The target was MLP-like protein 328 (MLP328) from Arabidopsis thaliana.

Target sequence: MATSGTYVTEVPLKGSAEKHYKRWRSENHLFPDAIGHHIQGVTIHDGEWDSHGAIKIWNYTCDGKPEVFKERREIDDENMAVTFRGLEGHVMEQLKVYDVIFQFIQKSPDDIICKITMIWEKQNDDMPEPSNYMKFVKSLAADMDDHVLKA

Starting nanobody, numbered sequentially along its chain: AVQLQASGGGFVQPGGSLRLSCAASGFTFDEYAMGWFRQAPGKEREFVSAISMDGDTTVYADSVKGRFTISRDNSKNTVYLQMNSLRAEDTATYYCAADEFIRKEHYDQYEYWGQGTQVTVSS

The predicted pose of the binder on its target:
């Protein structure tokens, strides 16, 4: 029985890796308007929208259940990657480690990959693995695709 | 019915090489990540390597990095594991598995499993 683990997936997207990265890195205030059935709100707890080390609070619906999540982000512009490091929220009742890395990679002029890596550790052996949260974040990336300006 | 058929195992001396193949049928192969796991007698099954559905991401256990290479051919519905510089510790039954995303740790969450192929590394 694994009490910690790593999940990895890819989401094929269209357009510019830089513009998709900017959305996840700096423009989270646009998420409720774009994918409001998933994300109902994002607010700044500390820092600014585009700051490395900013703390943001997400209000979202996962598997039909409204939840709240507080994360500190780490920005890696060289690799076009942003890490959401879990601090508090519904998911943190289940997990004591929950880090999600979104990396945007340009494959060709109009094709990109969002590589999603989730690093997790359960609060205890009785908690489920976070497969549902991995499916949820995969769907966020996929559904945001149509709402990012292409080339 | 879903089938994952692993082959290519055998006896090899330390330092030798083997190439494993896993032929898949009964599902949409290019929508699945593929993984290799191994299990030695008396031990728990452990992660060896995985590859994303279009092959762009590969992941390896630390114990095999630099020696093993995973690849896939979606036109043949087949995943491969090239095993070089084999050691006695690599002796195990090797299993291929399929799931929606890569999971590095063994857990009963991979959706499909093969029967495995035996690799024995011995003098």
């Amino acid at each position: 029985m694994a009490t910690s683990g790593t999940y990895v997936t890819e989401v094929p997207l269209k357009g510019s890796a830089e513009k998709h990265y900017k959305r996840w890195r700096s423009e989270n205030h646009l998420f409720p308007d774009a994918i409001g059935h998933h994300i109902q709100g994002v607010t700044i707890h500390d820092g600014e929208w585009d700051s490395h080390g900013a703390i943001k609070i997400w209000n979202y619906t996962c598997d039909g259940k409204p939840e709240v999540f507080k994360e500190r982000r780490e920005i890696d512009d060289e690799n076009m990657a942003v890490t959401f490091r879990g601090l508090e929220g519904h998911v943190m009742e289940q997990l004591k480690v929950y880090d999600v890395i979104f990396q945007f990679i340009q494959k060709s002029p109009d094709d990109i990959i969002c590589k999603i890596t989730m690093i997790w550790e359960k609060q205890n052996d009785d908690m489920p693995e976070p497969s549902n949260y991995m499916k949820f974040v995969k769907s966020l990336a996929a559904d945001m695709d149509d709402h990012v300006l292409k080339a | 019915a879903v089938q994952l058929q692993a082959s290519g195992g055998g006896f090899v001396q330390p330092g030798g090489s083997l190439r494993l193949s896993c032929a898949a049928s009964g599902f949409t192969f290019d929508e699945y990540a593929m993984g290799w796991f191994r299990q030695a007698p008396g031990k728990e099954r452990e992660f060896v390597s995985a590859i994303s559905m279009d092959g762009d991401t590969t992941v390896y256990a630390d114990s095999v990095k630099g020696r093993f290479t995973i690849s896939r051919d979606n036109s043949k519905n087949t995943v491969y594991l090239q095993m070089n510089s084999l050691r006695a510790e690599d002796t195990a039954t090797y299993y291929c598995a399929a799931d929606e995303f890569i999971r590095k740790e063994h857990y009963d969450q991979y959706e499909y499993w093969g029967q495995g192929t035996q690799v024995t590394v011995s003098s």

All structures and binding effects described here come from computation, not from measurement.

## Mutant 1: Q109I

The starting nanobody served as the first baseline. Its CDR3 residue Gln109, which only grazed target Glu129, was replaced with isoleucine. The predicted effect was strongly negative, and no reliable binding pose emerged. So faint an original contact did not explain the loss.

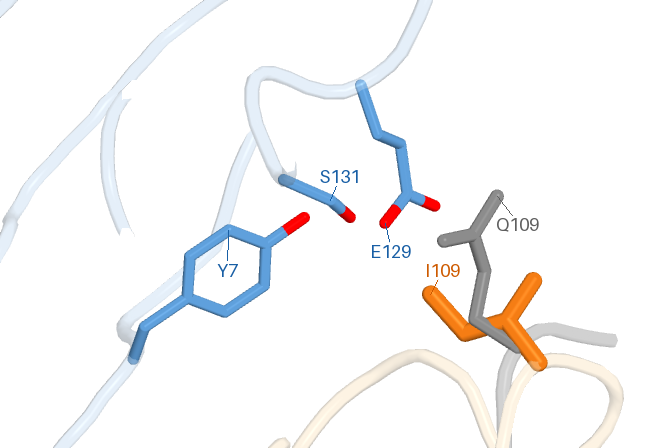
Q109I near target Tyr7, Glu129 and Ser131, with the old side chain gray, the new one orange and target residues blue. Throughout, dashed lines are the polar contacts of just the one model drawn; the text follows the consensus of the predictions, so the two can differ.

## Mutant 2: R103L and E105S

In CDR3, Arg103 lay against target Tyr7 and hydrogen-bonded to Ser131, while Glu105 touched target Gly5 and bonded to the Thr6 backbone. Substituting leucine and serine had a large negative predicted effect. The complex could not be modelled with confidence. Losing both polar contacts may have been responsible, but neither mutation was isolated.

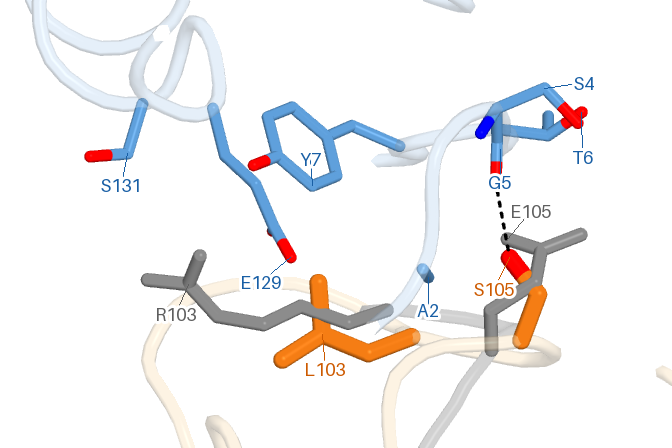
R103L and E105S beside target Gly5, Thr6, Tyr7 and Ser131.

## Mutant 3: F101Y

F101Y added a hydroxyl to a CDR3 ring nestled among target Tyr7, Thr9, Ser131 and Met134. The effect was predicted to be sharply negative, leaving the baseline unchanged. There was no dependable pose to inspect, but the hydroxyl may have been buried without a hydrogen-bonding partner.

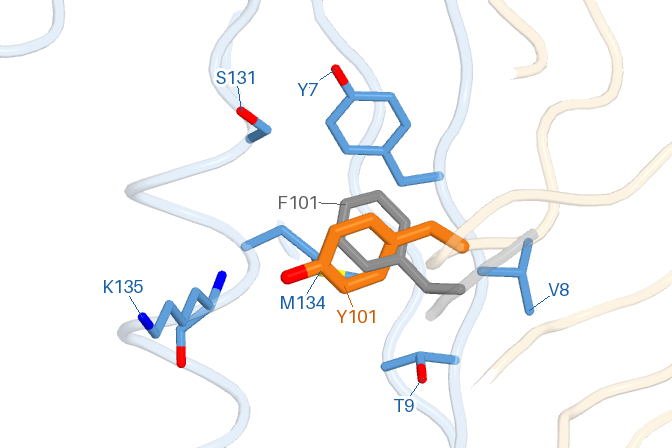
F101Y among target Tyr7, Thr9, Ser131 and Met134.

## Mutant 4: F101W and E105G

Phe101 became tryptophan in that same patch, and Glu105, which met target Gly5 and Thr6, became glycine. The predicted effect was positive, and this mutant became the baseline. Trp101 kept the old ring's partners and also reached target Lys135 and Lys138, whereas Gly105 merely brushed target Ser4. Broader packing by the indole was a plausible cause, although glycine's flexibility could also have contributed.

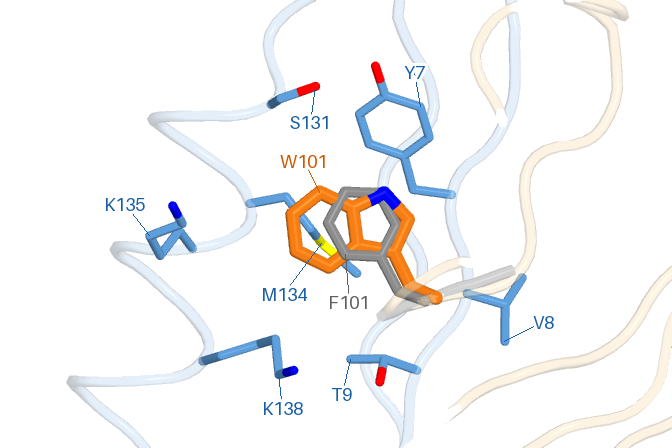
F101W with target Tyr7, Thr9, Met134, Lys135 and Lys138.

## Mutant 5: W101F and Q109W

Trp101, which spanned the target from Tyr7 to Lys138, reverted to phenylalanine. Gln109, now resting against target Glu129, became tryptophan. Together they had a strongly negative predicted effect, with no trustworthy placement of the binder. The smaller ring at 101, the bulk at 109, or both could have been responsible.

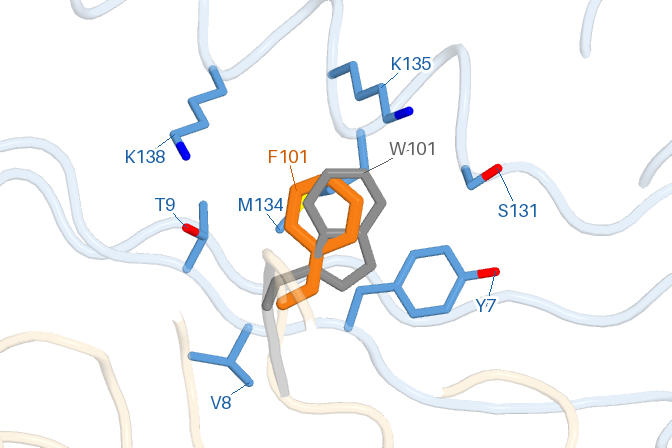
W101F with target Tyr7, Met134, Lys135 and Lys138.

## Mutant 6: W101F and G105W

The same reversion was paired with tryptophan in place of Gly105, which lay near target Ser4. Again the predicted effect was large and negative, and the pose was uncertain. An indole at 105 apparently could not stand in for one at 101, and the baseline kept Trp101 and Gly105.

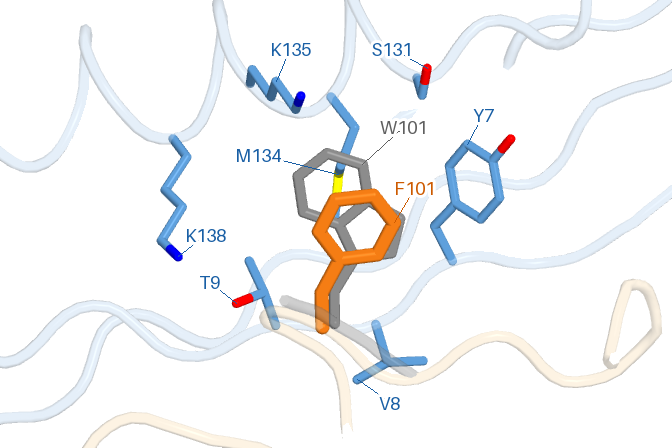
W101F amid target Tyr7, Thr9, Ser131 and Met134.

## Mutant 7: T57A

Alanine replaced Thr57 of CDR2, which hydrogen-bonded to target Glu10 through both backbone and side chain and leaned on Lys115. A negative effect was predicted, so threonine stayed. Ala57 only skimmed target Val8, Glu10 and Lys115, and binder Arg103 lost a salt bridge it had formed with target Glu129. New contacts from neighboring CDR2 residues seemed insufficient to offset the missing bonds.

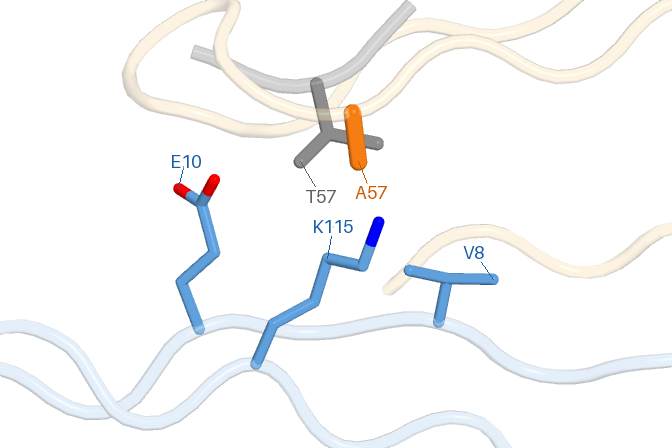
T57A beside target Val8, Glu10 and Lys115.

## Mutant 8: D54S

Asp54 in CDR2 held a negative charge close to that of target Glu10. Changing it to serine had a positive predicted effect and set a new baseline. Ser54 hydrogen-bonded to Glu10 through its backbone and its hydroxyl. The gain probably came from exchanging repulsion between carboxylates for a neutral donor.

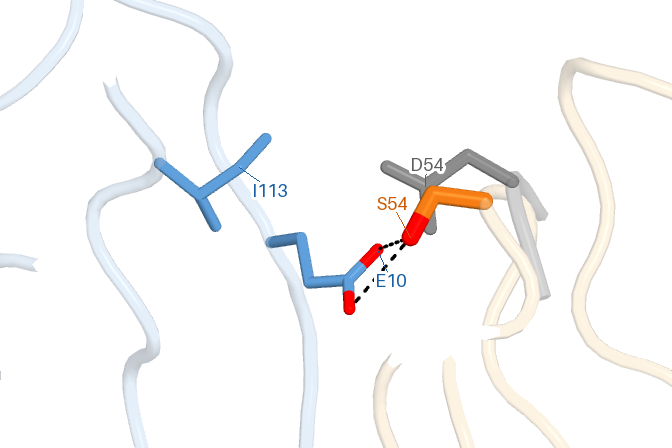
D54S near target Glu10 and Ile113.

## Mutant 9: K104Q

Lys104 in CDR3, whose backbone paired with that of target Thr6, became glutamine. The predicted effect was essentially neutral, and the mutation was not kept. Gln104 preserved the backbone hydrogen bond, which likely depended little on the side chain. Added contacts from binder Arg103 to target Tyr7 and from binder His106 to target Thr3 brought no evident advantage.

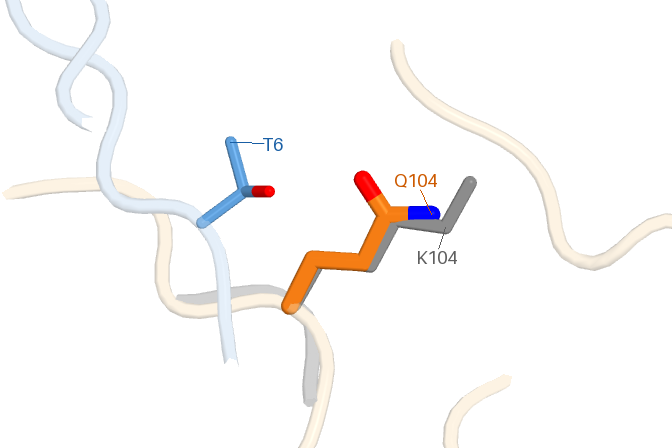
K104Q opposite target Thr6.

## Mutant 10: K104L

Leucine was next substituted for Lys104, again opposite target Thr6. This time the predicted effect was positive, and Leu104 joined the baseline. It retained the backbone bond and also packed against Thr6, while binder Arg103 moved its hydrogen bond from target Ser131 to Tyr7. A branched, nonpolar side chain probably covered the threonine better than flexible, polar lysine or glutamine.

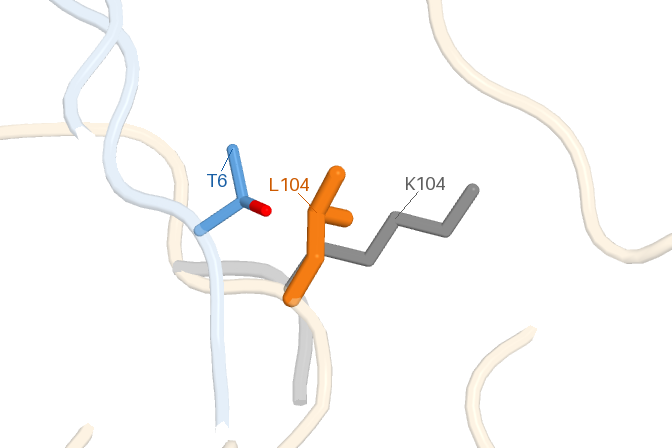
K104L alongside target Thr6.

## Mutant 11: M53W and H106S

Met53 in CDR2 rested on target Glu10, and His106 in CDR3 both touched and hydrogen-bonded to target Glu129. Replacing them with tryptophan and serine gave a positive predicted effect, and both were carried forward.

Trp53 hydrogen-bonded to the backbone and side chain of target Glu10 and packed against Glu10 and Pro12. Ser106 kept a bond to target Glu129 and met Trp120. Elsewhere in the binder, Ser54 lost its backbone bond, Asp56 escaped the like charge of target Glu10, and Asp108 approached that of target Glu129. The indole's donor and broad face may have helped, as may serine's compact fit, but their contributions were not separated.

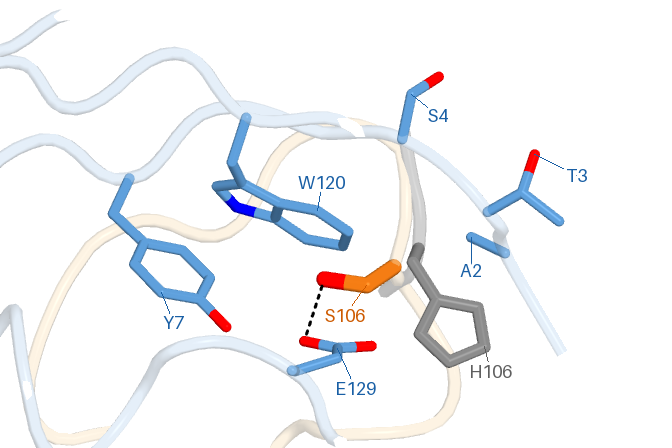
H106S near target Tyr7, Trp120 and Glu129.

## Mutant 12: G105Y

Tyrosine replaced Gly105, which lightly touched target Ala2, Ser4 and Gly5. Because the predicted effect was negative, glycine remained. Tyr105 settled against target Gly5 and binder Gln109 against target Glu129, but Trp53 lost its bond to the side chain of target Glu10. Bulk beside the target's N-terminus may have nudged the binder out of position.

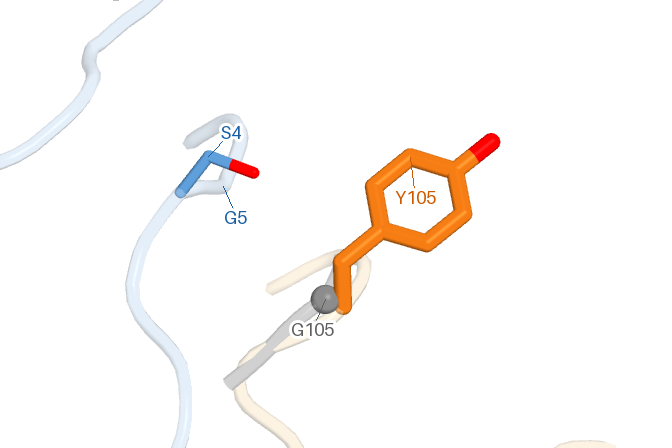
G105Y beside target Ser4 and Gly5.

## Mutant 13: T57Y and R103L

Thr57, hydrogen-bonded to target Glu10, became tyrosine. Arg103, which lay on target Tyr7 and formed a salt bridge with Glu129, became leucine. The pair's predicted effect was negative, and the baseline stood. Tyr57 packed against target Val8 and Lys115, and Leu103 still met target Tyr7, but both polar interactions disappeared, along with a bond from Trp53 to target Glu10. Packing apparently could not replace them.

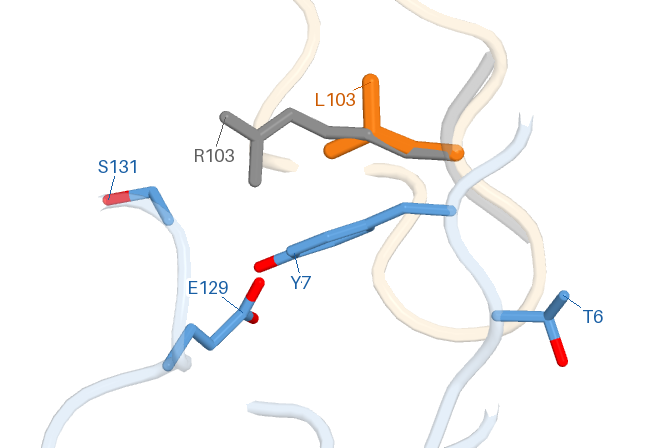
R103L with target Thr6, Tyr7, Glu129 and Ser131.

## Mutant 14: S54L and Q109R

Leucine replaced Ser54, a donor to target Glu10, and arginine replaced Gln109, then in marginal contact with target Glu129. The prediction was a negative effect, so neither was retained. Arg109 gained a salt bridge to target Glu129 but approached the like charge of target Lys122. Leu54 touched target Glu10 without bonding to it. Trp53 traded some of its Glu10 contacts for a bond to target Thr9, which Trp101 no longer touched. Disruption around Glu10 may have outweighed the new bridge.

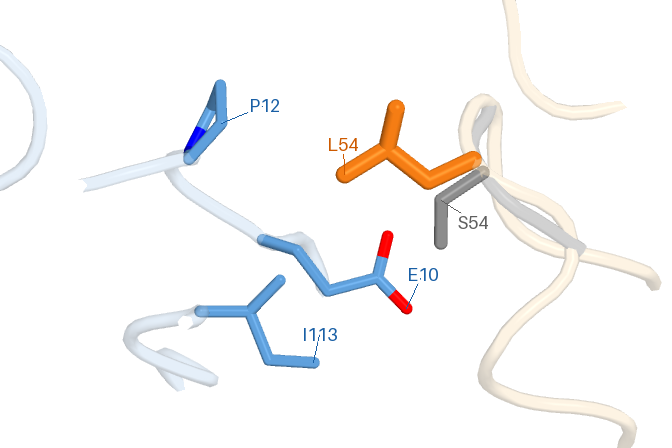
S54L near target Glu10, Pro12 and Ile113.

## The best design and what the target favored

Mutant 11 ranked highest and was predicted to bind far better than the start, with a confidently modelled interface. It carried M53W, D54S, F101W, K104L, E105G and H106S.

Final sequence: AVQLQASGGGFVQPGGSLRLSCAASGFTFDEYAMGWFRQAPGKEREFVSAISWSGDTTVYADSVKGRFTISRDNSKNTVYLQMNSLRAEDTATYYCAADEWIRLGSYDQYEYWGQGTQVTVSS

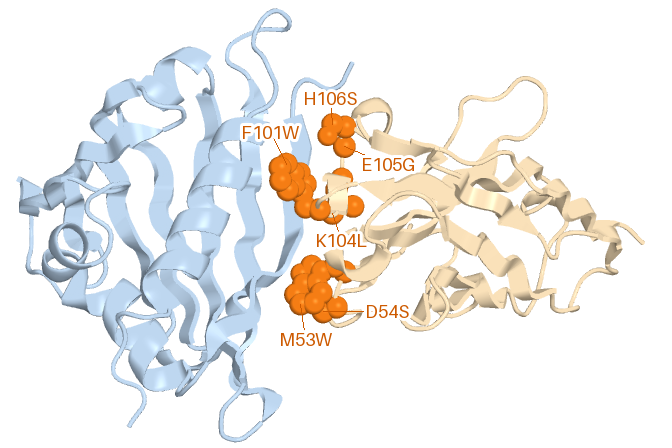
The final complex, with the target pale blue, the binder pale orange and side chains that differ from the start as orange spheres.

In CDR2, the predictions favored neutral hydrogen-bond donors around target Glu10, supplied by Ser52, Trp53, Ser54 and Thr57, with acidic Asp56 paired to target Lys107.

In CDR3, they favored a large aromatic, Trp101, between the target's Tyr7 strand and Met134 helix. Nonpolar Ile102 and Leu104 combined backbone pairing with packing against target Val8 and Thr6. Positively charged Arg103 and small, polar Ser106 engaged target Glu129, with glycine preferred at 105.

The predictions argued against an acid at binder position 54, tyrosine at 101, a bulky ring at 105, and trading polar contacts with target Glu10 or Glu129 for packing alone. Every mutant that altered binder Gln109 also ranked lower, although only isoleucine was tested there by itself.